Editing an antibody Fv against a MerR-type HTH protein

The target was an HTH merR-type domain-containing protein from a candidate division KSB1 bacterium.

Target sequence: MEKVYLTVNEASKKTSVSVHTLRYWEKVFDGILVPLRTKGNQRRYSPKDIEIIFSIKKLLKDDLYSTAGAKKILKKEK

Starting heavy (HC) and light (LC) chains, each numbered sequentially: VH: EVKLEESGGGLVQPGGSMKLSCVASRFSELMLEMNWVRQSPEKGLEWVAQIEDSGNGVATHYAESVKGRFTISRDDSKSSVYLQMNNLRAEDTGIYYCTGLNFQNWGQGTLVTVSA VL: DIVMTQAAPSVPVTPGESVSISCRSSKSLVGSDGKDYLYWFLQRPGQSPQLLIYRASKRFSGVPDRFSGSGSGTAFTLRISRVEAEDVGVYYCMQDVQLPITFGAGTKLELK

Predicted complex (target, then binder):
């Protein structure tokens, strides 16, 4: 099965997370949410990146972790 | 710590309009879900409106008492949320707070007085 | 709408003593995930409300451990052990299991 990489707009629609928030999370969750960059410097989100976005959303929105707390949890998950 | 600051309140006549602003000191997870809550001696704390972060269109919700008269909106590039209030009534008088995700941060409030 | 009831409008307390504040809802606050969507806030005189407890029993960051929440379904309690002067204010419960979000009328904590 071919991997399906999403643009930032496609990832935004799939996760119901705005493009602005995804760019913010890339910065604050450095080393964790690291989408592929094309030669034209455009972001491409793998299926694993989509799972990471859903995990971030849950930790922050549902479990009220700080970004620092959420980073620690996500780093333990490899 | 992210601070929220409301502004735009004041005195207005019944039937008038007013726009409130809420500015966050920086963009953060608080913007995932923002609410306006008002407080008055008669009704206590009363939820007014909610706006969600959304990649799939506008997700806004309103208390029945303000539906059709109030509009919540956001501008993420300015880390701001707004409340447009039209056709104001005396019962809309109160201190208006903006709140971040899960009500974990509240602004200082801005007073809205609707009086002839 | 879910009605949130705080039967006691005020509770007098002597500093150093413990106090409990009750909140009841007209409908279960248990969401589809099995968690209670009940929140407690303190509003000190002249200040905005501040979050103390979320999900019925979880202390928000920076809240002293003398504050604790308990209860489930439709009946909830906020306990404050060893009350301090800074704990004076009005305590509100709130539900966020369904819209519209609704608050209790508040319970004022007063020092004797």

All structures and binding effects here, however plausible, are computed predictions rather than measurements.

Round 1. HC F27E replaced a CDR-H1 phenylalanine that lay against the target's helical H20, T21 and Y24. In this binder, the edit reduced predicted binding and was dropped. The variant could not be placed reliably on the target. A charged carboxylate was probably a poor substitute for a ring resting among other rings.

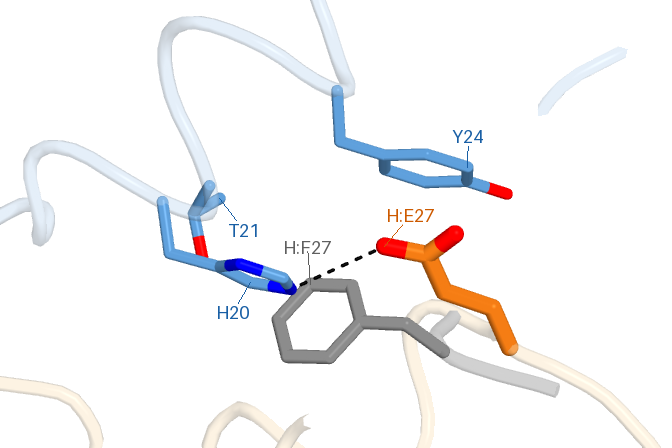
HC F27E near target H20, T21 and Y24, with the old side chain gray, the new one orange and target residues blue. Dashes in these pictures mark polar contacts in a single prediction; a bond that most other predictions lack is treated as absent in the text.

Round 2. HC S54T + LC Y54N changed a CDR-H2 serine that grazed target S16 and S18, and a framework tyrosine that rested on target L64. The binder was now predicted to bind less readily, so the parent sequence stayed. No dependable pose emerged. Asparagine would offer the leucine less nonpolar surface, though the added methyl on threonine may also have mattered.

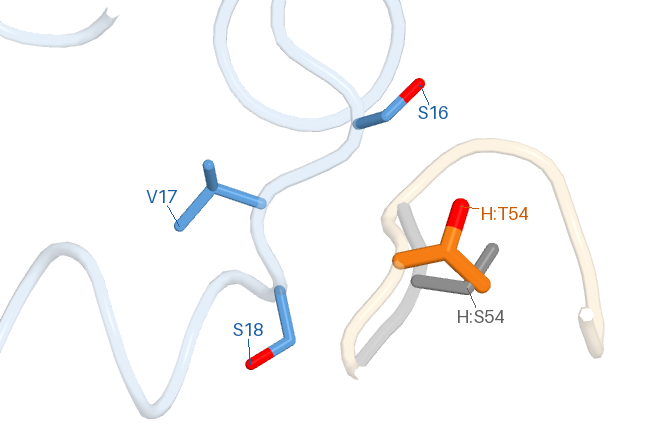
HC S54T beside target S16, V17 and S18.

Round 3. LC Y37R + R55Y changed a CDR-L1 tyrosine with no lasting target contact and a CDR-L2 arginine that hydrogen-bonded to the backbone of target D62. The variant was predicted to bind far more strongly and became the parent sequence. LC Y55 kept that bond and also packed against target D62 and L64, while LC R37 made no stable contact. Elsewhere, the HC F27 backbone gained a hydrogen bond to target Y24, HC E29 gained one to target T67, and HC N102 lost its bond to the target K61 backbone. Covering the leucine with a ring plausibly helped, but neither edit was tested alone.

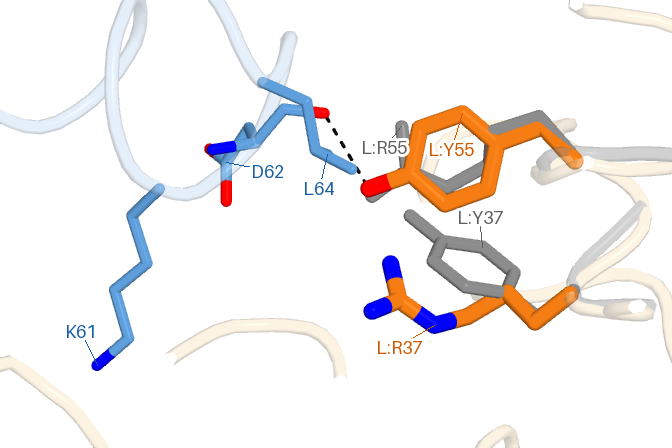
LC Y37R + R55Y with target K61, D62 and L64.

Round 4. HC L101F enlarged a CDR-H3 leucine that leaned on target K61. One would expect this variant to bind much more weakly than the parent sequence, and it was discarded. Its position on the target was uncertain. The rigid ring may have been too bulky where leucine fitted against the lysine.

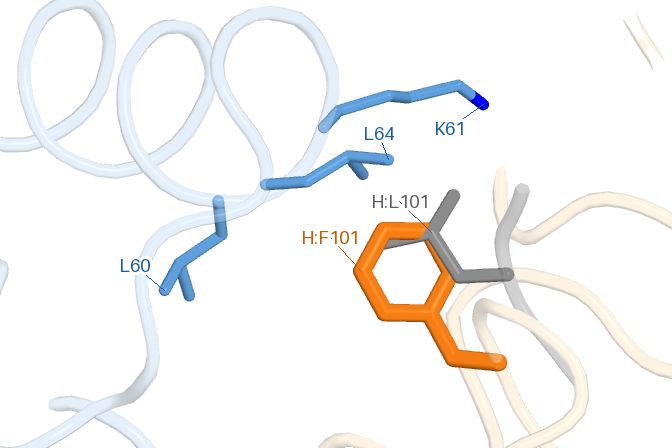
HC L101F beside target L60, K61 and L64.

Round 5. HC M31F swapped a CDR-H1 methionine that had no consistent contact with the target. The variant showed a gain in predicted affinity, and the edit joined the parent sequence. The phenylalanine made no lasting contact either, so the interface did not explain the gain. It might have steadied the loop carrying HC F27 and L32.

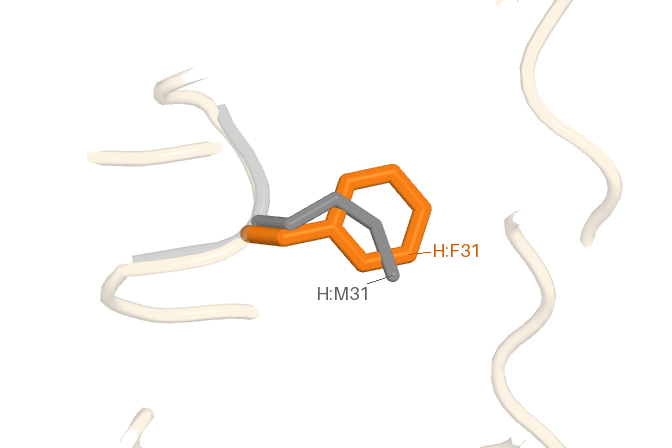
HC M31F, with no target residue near enough to draw.

Round 6. HC Q104Y changed a CDR-H3 glutamine that only brushed target L64. The edit sharply reduced modelled binding and was not kept. Tyrosine likewise just skimmed the leucine, and HC N102 regained its hydrogen bond to the target K61 backbone. These contacts did not account for so large a loss.

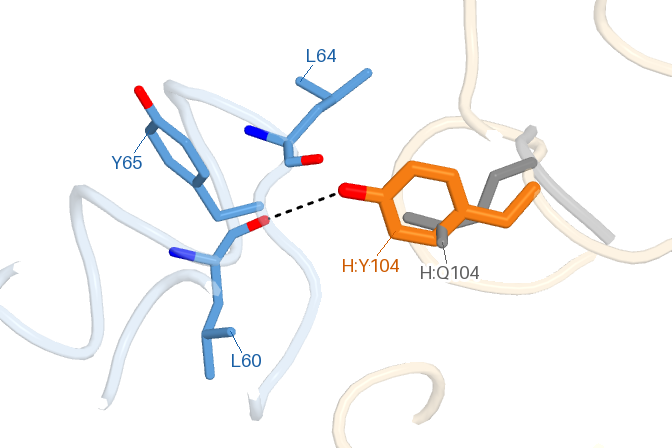
HC Q104Y near target L60, L64 and Y65.

Round 7. HC S28L + N56S altered a CDR-H1 serine at the edge of target Y24, and a CDR-H2 asparagine that packed on target K13 and hydrogen-bonded to its backbone. The binder was now expected to bind far less readily, and both edits were dropped. No reliable complex was found. Serine may have been too short to reach that backbone, or leucine may have crowded its neighbours.

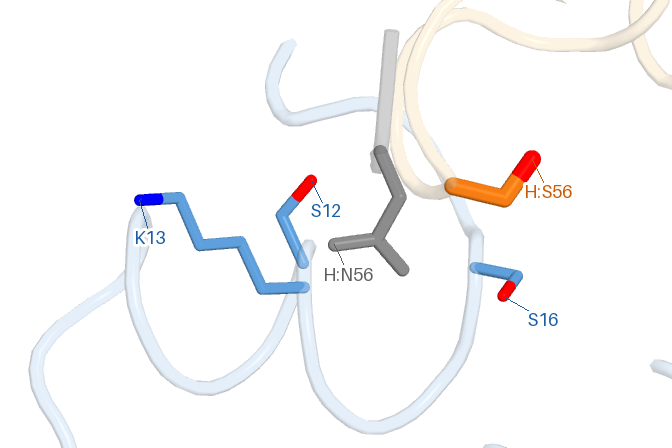
HC N56S beside target S12, K13 and S16.

Round 8. HC L32M + LC Y55I replaced the CDR-H1 leucine lying against target W25 and L60, and the tyrosine engaging target D62 and L64. The variant was predicted to bind much less strongly, leaving the parent sequence unchanged. Methionine kept W25 but traded L60 for target K57 and K61, while isoleucine only grazed D62. HC N56 and LC K35 lost backbone hydrogen bonds, and the latter came close to the like-charged target K58. New contacts from HC D53 and N102 did not compensate. Isoleucine's lack of a hydrogen-bonding side chain may have contributed, though the edits could not be separated.

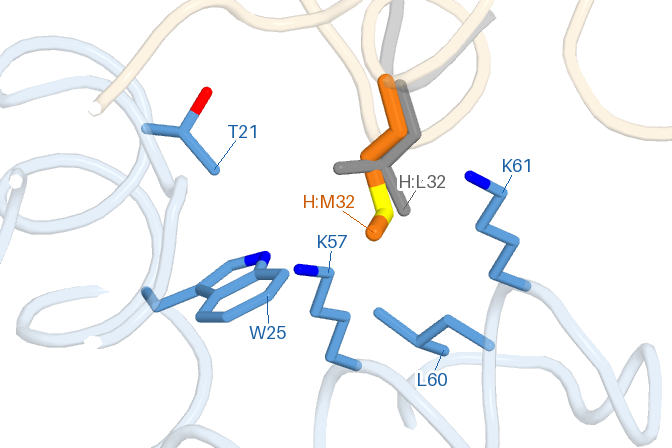
HC L32M among target T21, W25, K57, L60 and K61.

Round 9. HC N102Q lengthened the CDR-H3 asparagine that sat against target L64. One would expect weaker binding than with the parent sequence, which was retained. Glutamine still touched L64 and reached the target K61 backbone with a hydrogen bond. HC L32 and N56 also gained contacts, but LC Y55 stopped packing on target D62 and L64. The longer side chain may have disturbed the tyrosine's fit.

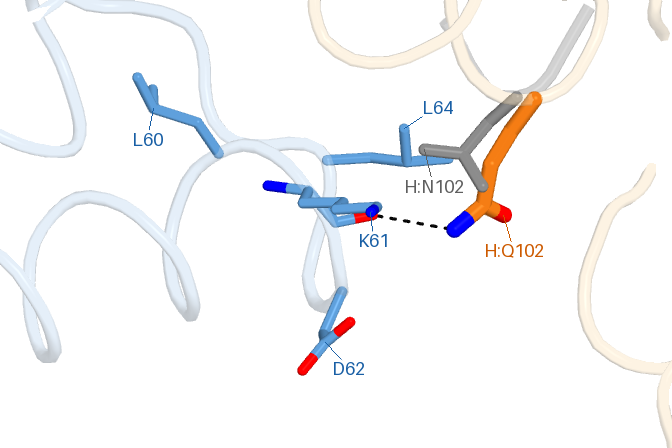
HC N102Q with target L60, K61, D62 and L64.

Round 10. HC F27Y + LC Y55R added a hydroxyl to the ring on target H20 and Y24, and restored arginine where tyrosine met target D62 and L64. The result was a large loss in computed affinity, and neither edit was kept. HC Y27 held its packing and hydrogen-bonded to target T21, and HC G55 gained a backbone bond to target S16. LC R55 kept the D62 bond and formed a salt bridge with target D63, but left L64. Meanwhile, LC K35 lost its own links to D62 and D63. Arginine may simply have displaced the lysine while uncovering the leucine, although the heavy-chain edit could share the blame.

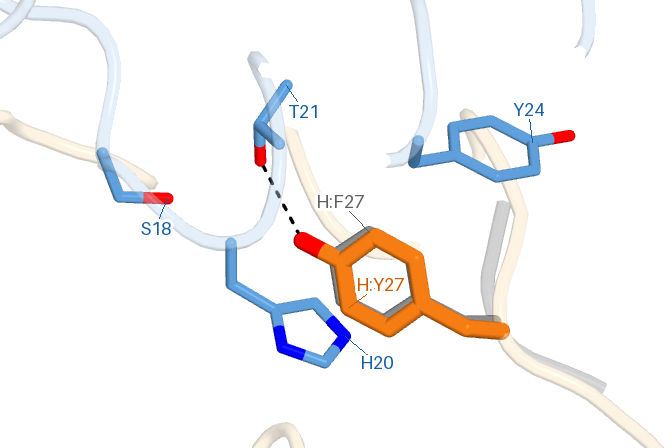
HC F27Y beside target S18, H20, T21 and Y24.

Round 11. HC N102D put a negative charge on the residue touching target L64. The edit greatly reduced predicted binding and was set aside. The variant had no trustworthy pose. Aspartate is about the size of asparagine, so charge was the likely problem, next to a leucine and near the target's acidic D62 and D63.

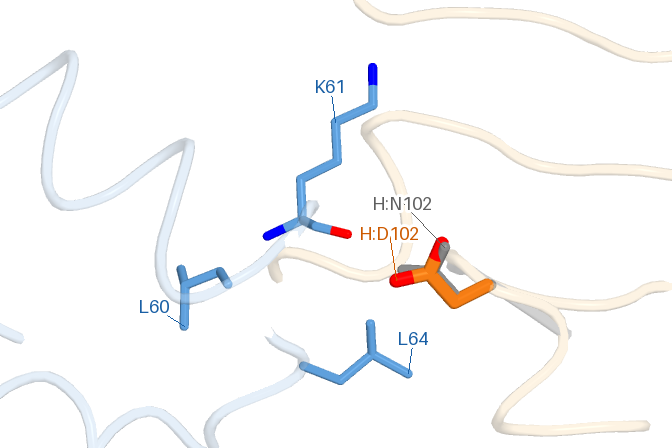
HC N102D, laid onto the earlier design's pose, with target L60, K61 and L64.

Round 12. HC F31G + LC Y55R removed a ring with no stable target contact, along with the ring on target D62 and L64. The binder was now predicted to bind far less readily, and the parent sequence stood. Its placement was unresolved. Glycine could have loosened CDR-H1, and the arginine had also featured in round 10's loss, but neither effect was isolated.

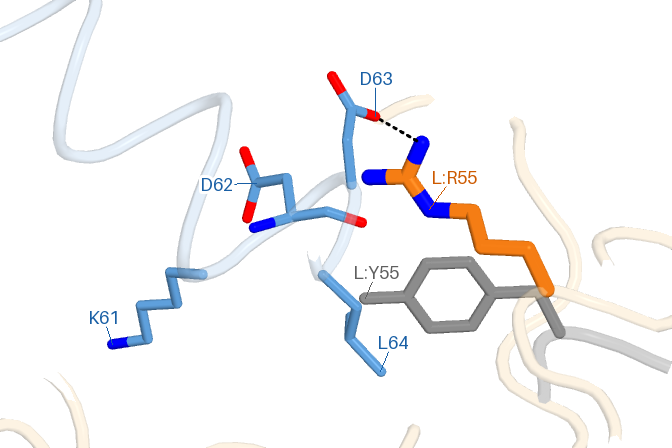
LC Y55R near target K61, D62, D63 and L64.

Round 13. HC G55A added a methyl to a CDR-H2 glycine that skimmed target S12, K13 and the S16 to S18 loop. The variant was predicted to bind less strongly and was not carried forward. Alanine packed on target K13 and S16, but HC N56 lost its hydrogen bond to the K13 backbone. Even a methyl may have held the loop slightly away.

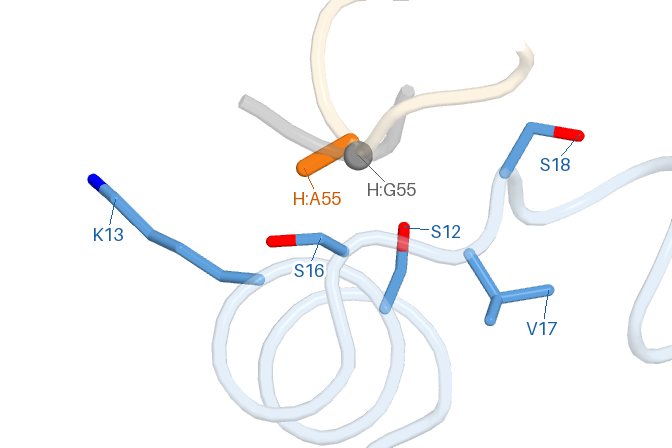
HC G55A with target S12, K13, S16, V17 and S18.

Round 14. HC F27K put a lysine in place of the ring on target H20 and Y24. One would expect far weaker binding than with the parent sequence, and the edit was rejected. No convincing pose was found. With glutamate also unfavourable in round 1, this site seemed to prefer a flat, uncharged surface to either charge.

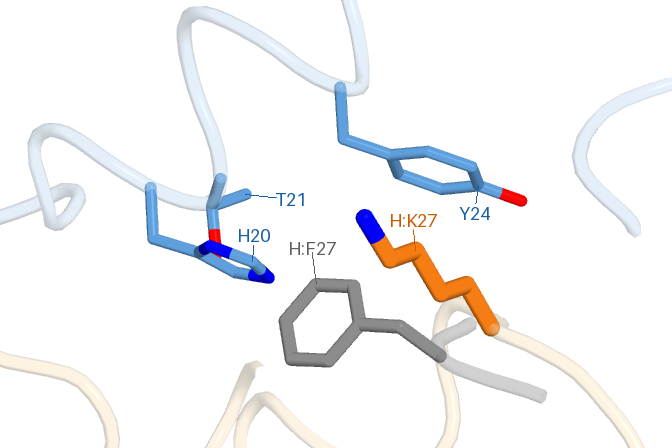
HC F27K beside target H20, T21 and Y24.

Round 15. HC N102G removed the side chain resting on target L64. The variant gained predicted affinity and became the parent sequence. Glycine hardly touched L64, but HC L101 now packed against it, and HC L32 added target K61. HC E29 stopped packing on target L60, as did LC Y55 on target D62. Freeing space probably let the neighbouring leucine settle in, which a longer or charged residue had not achieved.

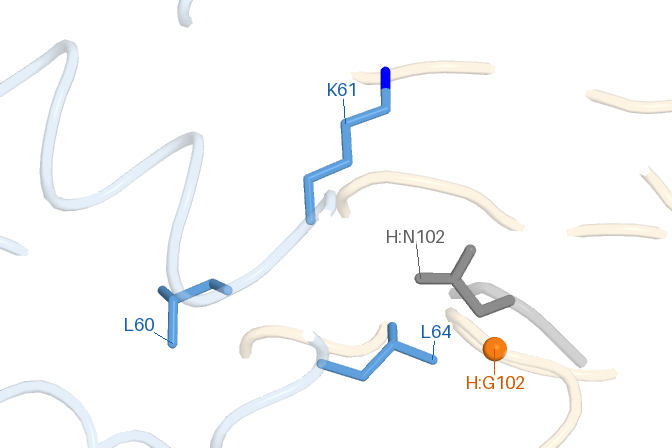
HC N102G near target L60, K61 and L64.

The best design overall carried HC M31F + N102G and LC Y37R + R55Y. It was predicted to bind far better than the start, with a confidently modelled interface.

Final sequences: VH: EVKLEESGGGLVQPGGSMKLSCVASRFSELFLEMNWVRQSPEKGLEWVAQIEDSGNGVATHYAESVKGRFTISRDDSKSSVYLQMNNLRAEDTGIYYCTGLGFQNWGQGTLVTVSA VL: DIVMTQAAPSVPVTPGESVSISCRSSKSLVGSDGKDRLYWFLQRPGQSPQLLIYYASKRFSGVPDRFSGSGSGTAFTLRISRVEAEDVGVYYCMQDVQLPITFGAGTKLELK

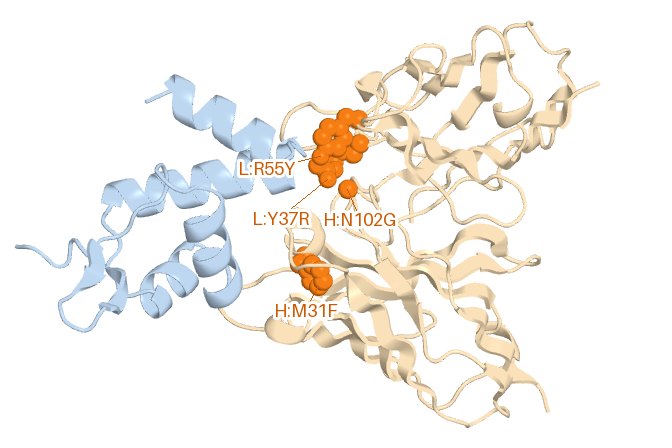
The whole final complex, with the target pale blue, the binder pale orange and side chains that differ from the start as orange spheres.

Against this target, the predictions favour an aromatic ring at HC 27 for target H20 and Y24, and leucine at HC 32 for target W25, L60 and K61. They favour surrounding target L64 with HC L101 and the LC Y54 and Y55 rings, with glycine at HC 102 leaving room. HC F31 was preferred despite lacking direct contact, and LC R37 came only alongside LC Y55.

Polar side chains completed the modelled interface. HC D53 bonded to target S18 and T21, HC N56 to K13 and S16, and HC E29 to T67. HC E52 paired with target K61 and LC K35 with D63, while LC K35 and Y55 held the D62 backbone. Most of these were never varied alone.

The predictions argue against either charge at HC 27, an acid or longer amide at HC 102, and extra bulk at HC 55, 101 or 104. A new hydrogen bond or salt bridge was no guarantee of better predicted binding, especially when existing contacts were lost in exchange.